# Nanobody mutations against a Sphingomonas SGNH/GDSL hydrolase

The starting design is a nanobody (VHH) that sits across a helix and a neighbouring strand of its target, an SGNH/GDSL hydrolase family protein from Sphingomonas. All structures and outcomes here come from computation, and none has been measured.

Target sequence: MLDCLLLGDSIATGIAAVLNAGGPICAVAARVGAGSGELAAQIAKAGPYPVTIVSMGTNDKRGSTGLDTNLANARMALGRARVLWVLPYDRRAAYSVTQVAFRFGDELIDLAGFATRDRIHPASYREVAAALPK

Starting design: QVQLVETGGGSVQAGDSLTLSCAASERTDGIYVMGWYRQVPGKEREPVAALYIGLGIINYADSVEGRFTISRDNAKNTMYLRMSSLKPEDTAVYYCAALYRISRGYHLVYWGQGTQVTVSS

Predicted complex (target, then binder):
């Protein structure tokens, strides 16, 4: 069984690439372009892991009513796992993710603390991965 | 490292008001969210109110909206929960919580020790 699980979107795949560079450490159920509606399927496919890292929100349309509900449902499905949320650069989506993280007492890493090259992706996934808790 | 200290709990009658305070031991520039949770024995901790400081947003649980007010003083190291029109179902241990930035980008939730609020009919 691998040590961690990456869920969500392209940002999760980018982080996973760094973490897995020396061999498979984390399982990856994330998909480039994924919106929050896909989280339930990703979790069902992946199974349980002691640490789960979730990046989500950047691909959900502004004004969509599903993001908060999908995040909460996904978090409940993860149960007692240690969950680390990755906040997107988009501040409205970041608010939704912060809300679920705080509600459940989870940890988070805010991409806003890292340079971006296109307002969606960090300039260096290596720097983001280095800031993750051990 | 960060300490959150709640005060103001106690026993009151239904319809009364009570104000809880939460003092943080460190500067607030690392705080992203502060809020209050409550827990009845045998049940899970539930959210009551939250200040999303970086976003300028306040959230209340449906069960307390219109009755409870969360606020923060100008010094930013103390948060308050003013509870009015208290009901017996508000009886719980109330916890102050804060989401602090620990290092570059990384944040954790810290919890206070809790303060008992008891509302009698």
């Amino acid at each position: 069984m691998l040590d961690c699980l990456l869920l969500g979107d392209s940002i999760a795949t980018g982080i996973a690439a760094v973490l897995n560079a020396g061999g498979p450490i984390c399982a990856v159920a994330a998909r480039v372009g994924a919106g929050s509606g896909e989280l339930a399927a990703q979790i069902a496919k992946a199974g349980p892991y002691p640490v789960t890292i979730v990046s989500m929100g950047t691909n959900d349309k502004r004004g969509s009513t599903g993001l908060d509900t999908n995040l909460a449902n996904a978090r409940m499905a993860l149960g007692r796992a240690r969950v680390l949320w990755v906040l997107p650069y988009d501040r409205r989506a970041a608010y939704s993710v912060t809300q679920v993280a705080f509600r459940f007492g989870d940890e988070l890493i805010d991409l806003a603390g890292f340079a971006t090259r296109d307002r969606i992706h960090p300039a260096s996934y290596r720097e983001v991965a280095a800031a993750l808790p051990k | 490292q960060v300490q959150l200290v709640e005060t103001g709990g106690g026993s009151v009658q239904a319809g009364d008001s009570l104000t809880l305070s939460c003092a943080a031991s460190e500067r607030t520039d690392g705080i992203y969210v502060m809020g209050w949770y409550r827990q009845v024995p045998g049940k899970e901790r539930e959210p009551v109110a939250a200040l999303y400081i970086g976003l300028g947003i306040i959230n209340y649980a449906d069960s307390v909206e219109g009755r409870f007010t969360i606020s923060r003083d100008n010094a930013k190291n103390t948060m308050y929960l003013r509870m009015s029109s208290l009901k017996p179902e508000d009886t719980a241990v109330y916890y102050c919580a804060a989401l602090y930035r620990i290092s570059r980008g990384y944040h954790l939730v810290y919890w206070g020790q809790g303060t008992q609020v008891t509302v009698s009919s």

Numbering is sequential along each chain, with no antibody scheme applied. On the helix, the target's Phe102 is surrounded by the binder's Val33, Tyr37, Ala50, Ala97 and Val109, while CDR2 gathers around the target's Tyr95. CDR3 follows the strand, making backbone hydrogen bonds to the target's Leu108 and Asp110.

## 1. G35Y and Y52H

Computed binding goes down sharply with G35Y and Y52H. Beforehand, the binder's Gly35 in CDR1 only grazes the target's Phe102, and Tyr52 in CDR2 rests against the target's Tyr95, Thr98 and Gln99. The variant cannot be placed reliably. Crowding at 35 or reduced packing at 52 could be responsible.

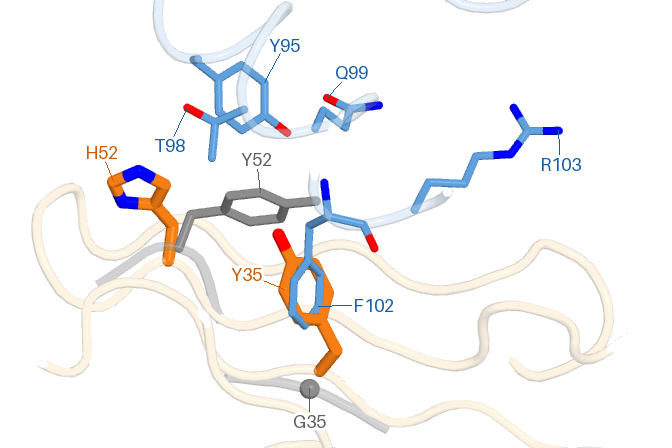
G35Y and Y52H overlaid on the earlier pose, with old side chains gray, new ones orange and target residues, including Tyr95 and Phe102, blue. Only one of the repeated predictions is pictured each time, with dashes for its possible hydrogen bonds; some don't hold up in repeat predictions, and the text doesn't count them.

## 2. R104I and Y106R

The CDR3 mutations R104I and Y106R send computed binding far down. The binder's Arg104 normally forms a salt bridge with the target's Glu127, while its Tyr106 lies against the target's Leu84 and Pro133 and hydrogen-bonds to Glu107. No dependable pose emerges, so the new contacts are unknown, and the starting design stays.

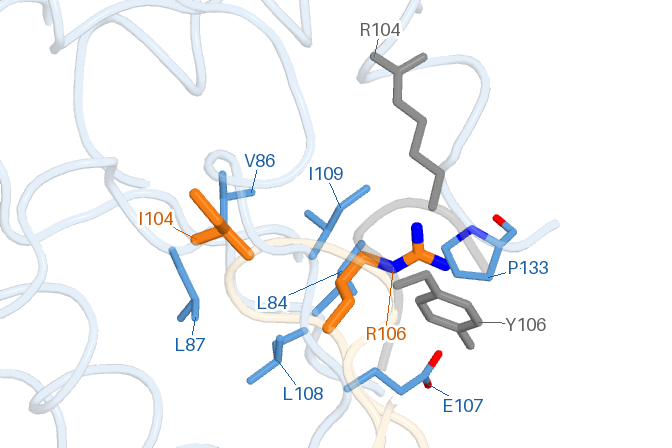
R104I and Y106R overlaid on the earlier pose, near the target's Leu84, Glu107 and Pro133.

## 3. L108R

With L108R, computed binding goes up. This CDR3 position touches the target's Glu107 both as leucine and as arginine. A positive side chain plausibly suits that acidic neighbour, although no salt bridge appears in this structure. L108R is carried forward in the best design so far.

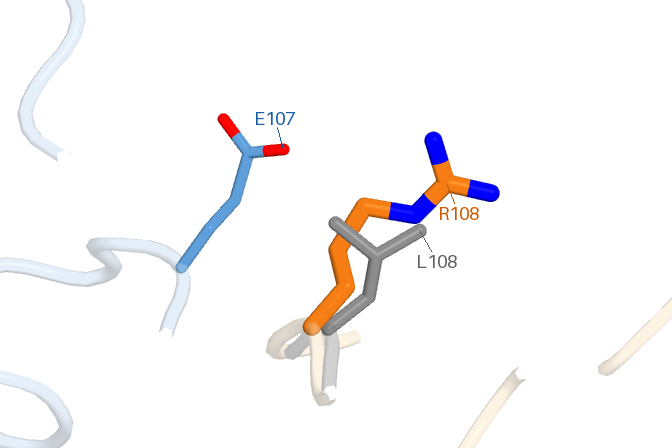
L108R beside the target's Glu107.

## 4. A97F and Y106N

Combining A97F and Y106N in CDR3 brings computed binding steeply down. The binder's Ala97 sits against the target's Phe102, where a ring may not fit. Asparagine at 106 offers less surface than the tyrosine that covers the target's Leu84, Glu107, Ile109 and Pro133. Without a trustworthy pose, neither explanation can be confirmed.

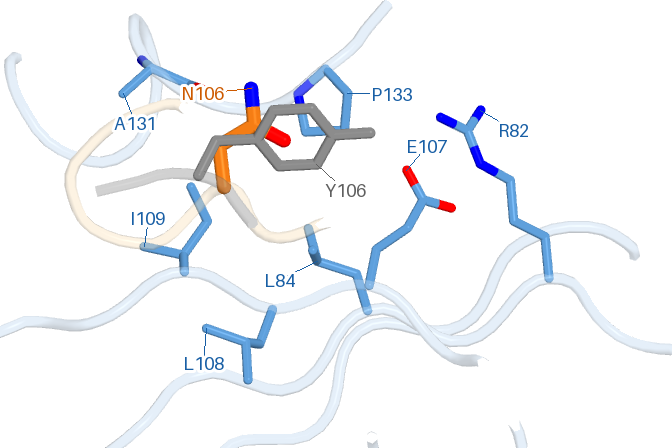
Y106N overlaid on the earlier pose, among the target's Leu84, Glu107, Ile109 and Pro133.

## 5. Y52L and R104Q

Computed binding goes down with Y52L and R104Q. The binder's Leu52 still reaches the target's Tyr95 but loses Thr98 and Gln99. Gln104 keeps arginine's hydrogen bond to the target's Gly113 backbone and its contact with Phe114, but, being neutral, gives up the Glu127 salt bridge. Either loss may matter, and a new hydrogen bond from the binder's Asn59 to the target's Gln99 does not compensate.

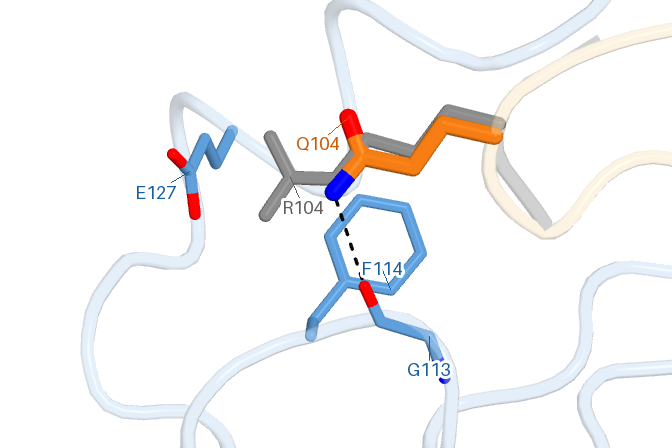
R104Q with the target's Gly113, Phe114 and Glu127.

## 6. Y32F and V109F

Y32F and V109F together move computed binding up. In CDR1, Phe32 gives up tyrosine's hydrogen bond to the target's Asp110, stays against Leu87 and Thr98, and adds the target's Leu108. In CDR3, Phe109 meets the target's Phe102 and Gly105, as valine does. Better nonpolar packing at either site could explain the gain, and both mutations join the best design so far.

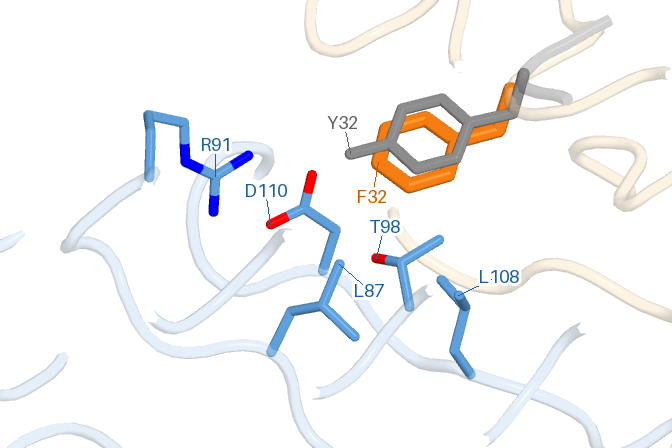
Y32F among the target's Leu87, Thr98, Leu108 and Asp110.

## 7. G105R and F109L

After G105R and F109L, computed binding goes down heavily. The binder's Gly105 makes a backbone hydrogen bond with the target's Asp110, an arrangement that may leave no room for a long side chain. Leucine at 109 also removes a ring from beside the target's Phe102. The variant's position on the target is uncertain, so these remain inferences.

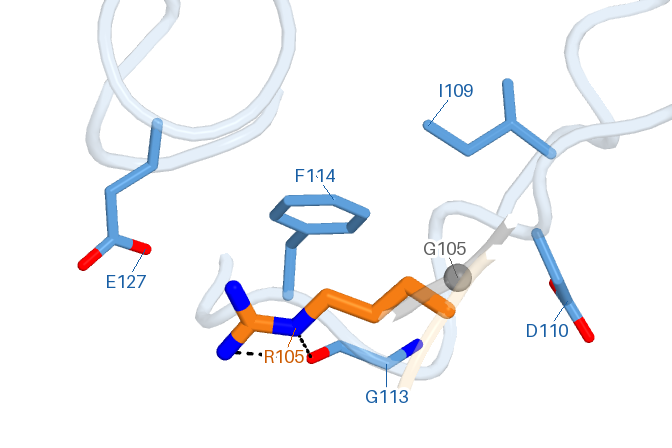
G105R near the target's Ile109, Asp110 and Phe114.

## 8. Y106L

Y106L leaves computed binding about unchanged. The binder's Leu106 keeps contact with the target's Pro133 but loses Leu84 and Glu107, including the hydrogen bond. Meanwhile the binder's Arg108 gains a salt bridge to Glu107, which may offset the loss. The best design so far retains Tyr106.

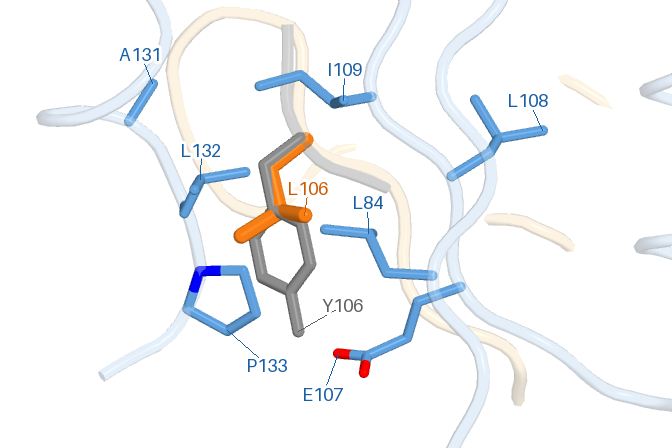
Y106L with the target's Leu84, Glu107 and Pro133.

## 9. H107Q and F109R

H107Q with F109R takes computed binding a long way down. The binder's His107 lies against the target's Leu108 and pairs with its backbone, while Phe109 adjoins the target's Phe102. Glutamine and charged arginine probably suit these nonpolar neighbours poorly, though the variant yields no reliable pose to check.

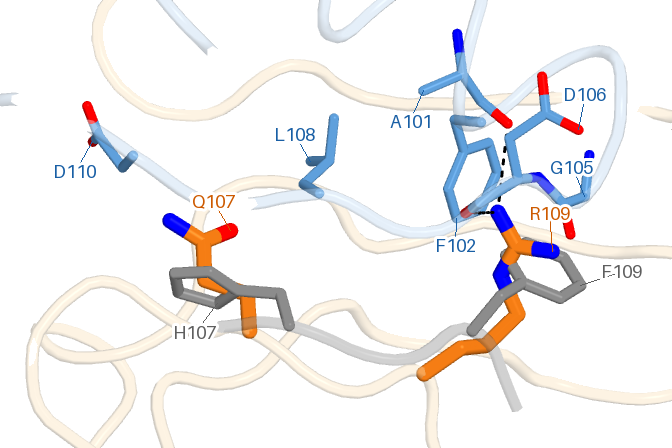
H107Q and F109R near the target's Phe102, Gly105 and Leu108.

## 10. A50L and Y52N

In CDR2, A50L and Y52N drive computed binding sharply down. Leu50 touches the target's Phe102 just as alanine does, but Asn52 only brushes Thr98, where tyrosine spans Tyr95, Thr98 and Gln99. Losing that broad cover of the helix is a likely cause, and extra bulk at 50 may contribute.

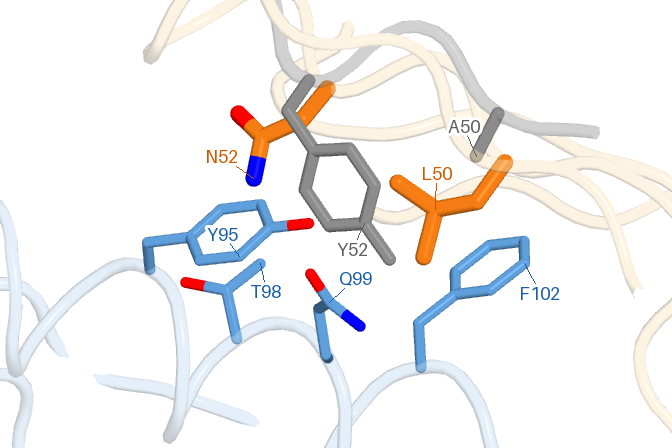
A50L and Y52N against the target's Tyr95, Thr98, Gln99 and Phe102.

## 11. L55V

Computed binding goes down with L55V alone. Leu55 in CDR2 reaches the target's Arg91, Tyr95 and Thr98, whereas valine holds no lasting contact, apparently because it is too short. Other packing shifts too: despite some gains elsewhere, the binder's Ala97 and Leu99 leave the target's Phe102, and its Phe32 leaves the target's Leu108.

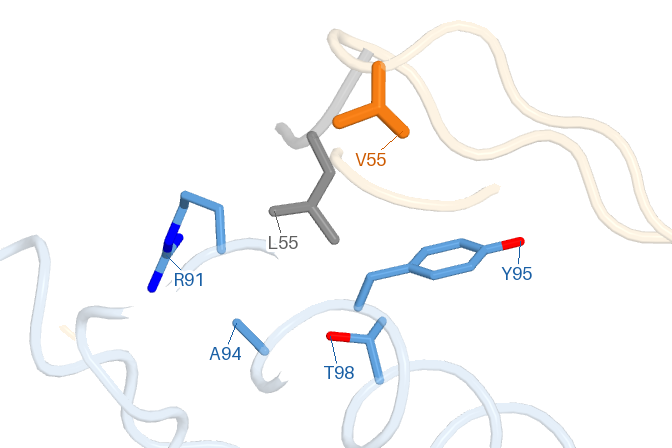
L55V beside the target's Arg91, Ala94, Tyr95 and Thr98.

## 12. L55T and R104Y

Pairing L55T with R104Y sends computed binding far down. Like valine, the binder's Thr55 makes no stable contact, and its Ala97 and Leu99 again part from the target's Phe102. Tyr104 lies against the target's Gly113 and Phe114 and keeps the hydrogen bond, but lacks the Glu127 salt bridge. Lost reach and lost charge may add together.

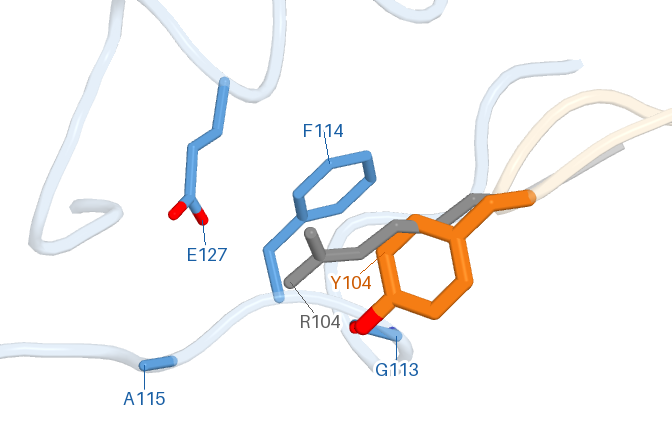
R104Y with the target's Gly113, Phe114, Ala115 and Glu127.

## 13. R104F and Y106V

With R104F and Y106V, computed binding goes down by a wide margin. The binder's Phe104 touches the target's Gly113 and Phe114 with neither hydrogen bond nor salt bridge. Val106 meets the target's Ile109 and Pro133 but loses Leu84 and Glu107. Nonpolar contact seems unable to replace the polar interactions at both sites at once.

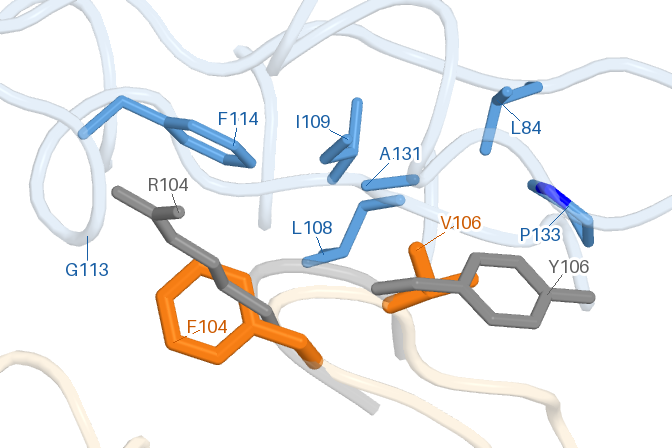
R104F and Y106V among the target's Ile109, Gly113, Phe114 and Pro133.

## 14. L55F and H107Y

L55F and H107Y bring computed binding up. The binder's Phe55 keeps leucine's contacts with the target's Arg91, Tyr95 and Thr98 and adds Ala94. Tyr107 preserves histidine's packing and backbone hydrogen bond with the target's Leu108. Wider coverage of the helix is a plausible reason, but the trial does not separate the mutations. Both enter the best design so far.

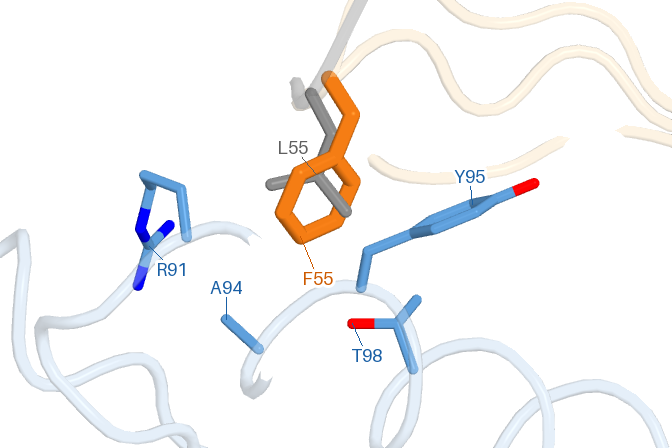
L55F against the target's Arg91, Ala94, Tyr95 and Thr98.

## 15. F55Q and Y106R

Computed binding goes down when F55Q accompanies Y106R. The binder's Gln55 retains only the target's Tyr95. Arg106 keeps the target's Pro133 and forms a salt bridge with Glu107, but loses Leu84 and approaches the positively charged Arg82. The binder's Arg108 also loses touch with Glu107. Reduced packing and charge repulsion may outweigh the new bridge, and neither mutation is kept.

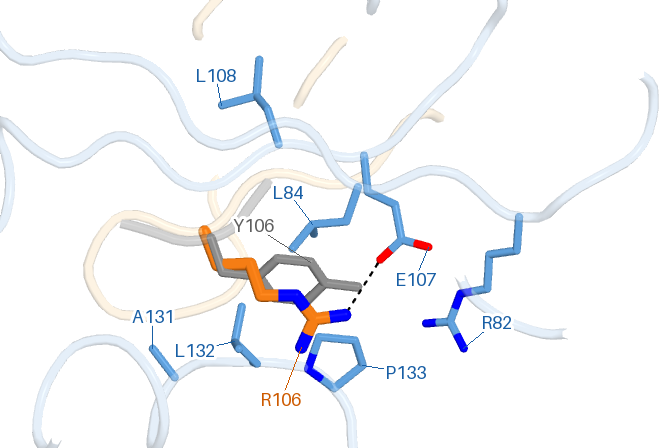
Y106R near the target's Arg82, Leu84, Glu107 and Pro133.

## The best design and what the target wants

The best design overall carries Y32F, L55F, H107Y, L108R and V109F. Its computed binding is far above that of the starting design, and its interface is predicted with confidence.

Final design: QVQLVETGGGSVQAGDSLTLSCAASERTDGIFVMGWYRQVPGKEREPVAALYIGFGIINYADSVEGRFTISRDNAKNTMYLRMSSLKPEDTAVYYCAALYRISRGYYRFYWGQGTQVTVSS

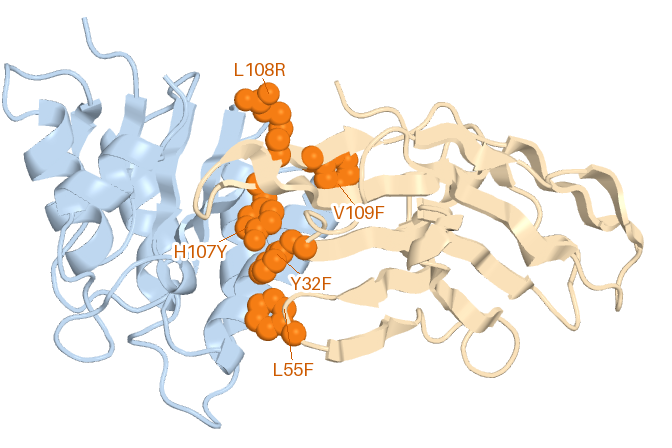
The whole final complex, with the target pale blue, the binder pale orange and side chains that differ from the start as orange spheres.

On the target's helix, the predictions favor broad nonpolar and aromatic coverage. Binder position 55 does best with enough reach to cover the target's Arg91, Tyr95 and Thr98, as leucine or phenylalanine provides, with Tyr52 alongside and Phe32 also meeting Thr98. Around the target's Phe102, the favored binder combines the rings of Tyr37 and Phe109 with small residues at 35, 50 and 97.

Along the strand, the predictions favor keeping the backbone pairing of the binder's Gly105 and Tyr107, with Arg104 facing the target's Glu127 and Arg108 beside its Glu107. Binder position 106 accepts tyrosine or leucine about equally, at least when Arg108 is present.

They argue against short or polar side chains at binder position 55, removing the ring at 52 or 109, adding bulk at 35, 50, 97 or 105, and neutralizing 104. Of these warnings, only the one about shortening 55 rests on a single mutation. The others come from paired changes and are less certain.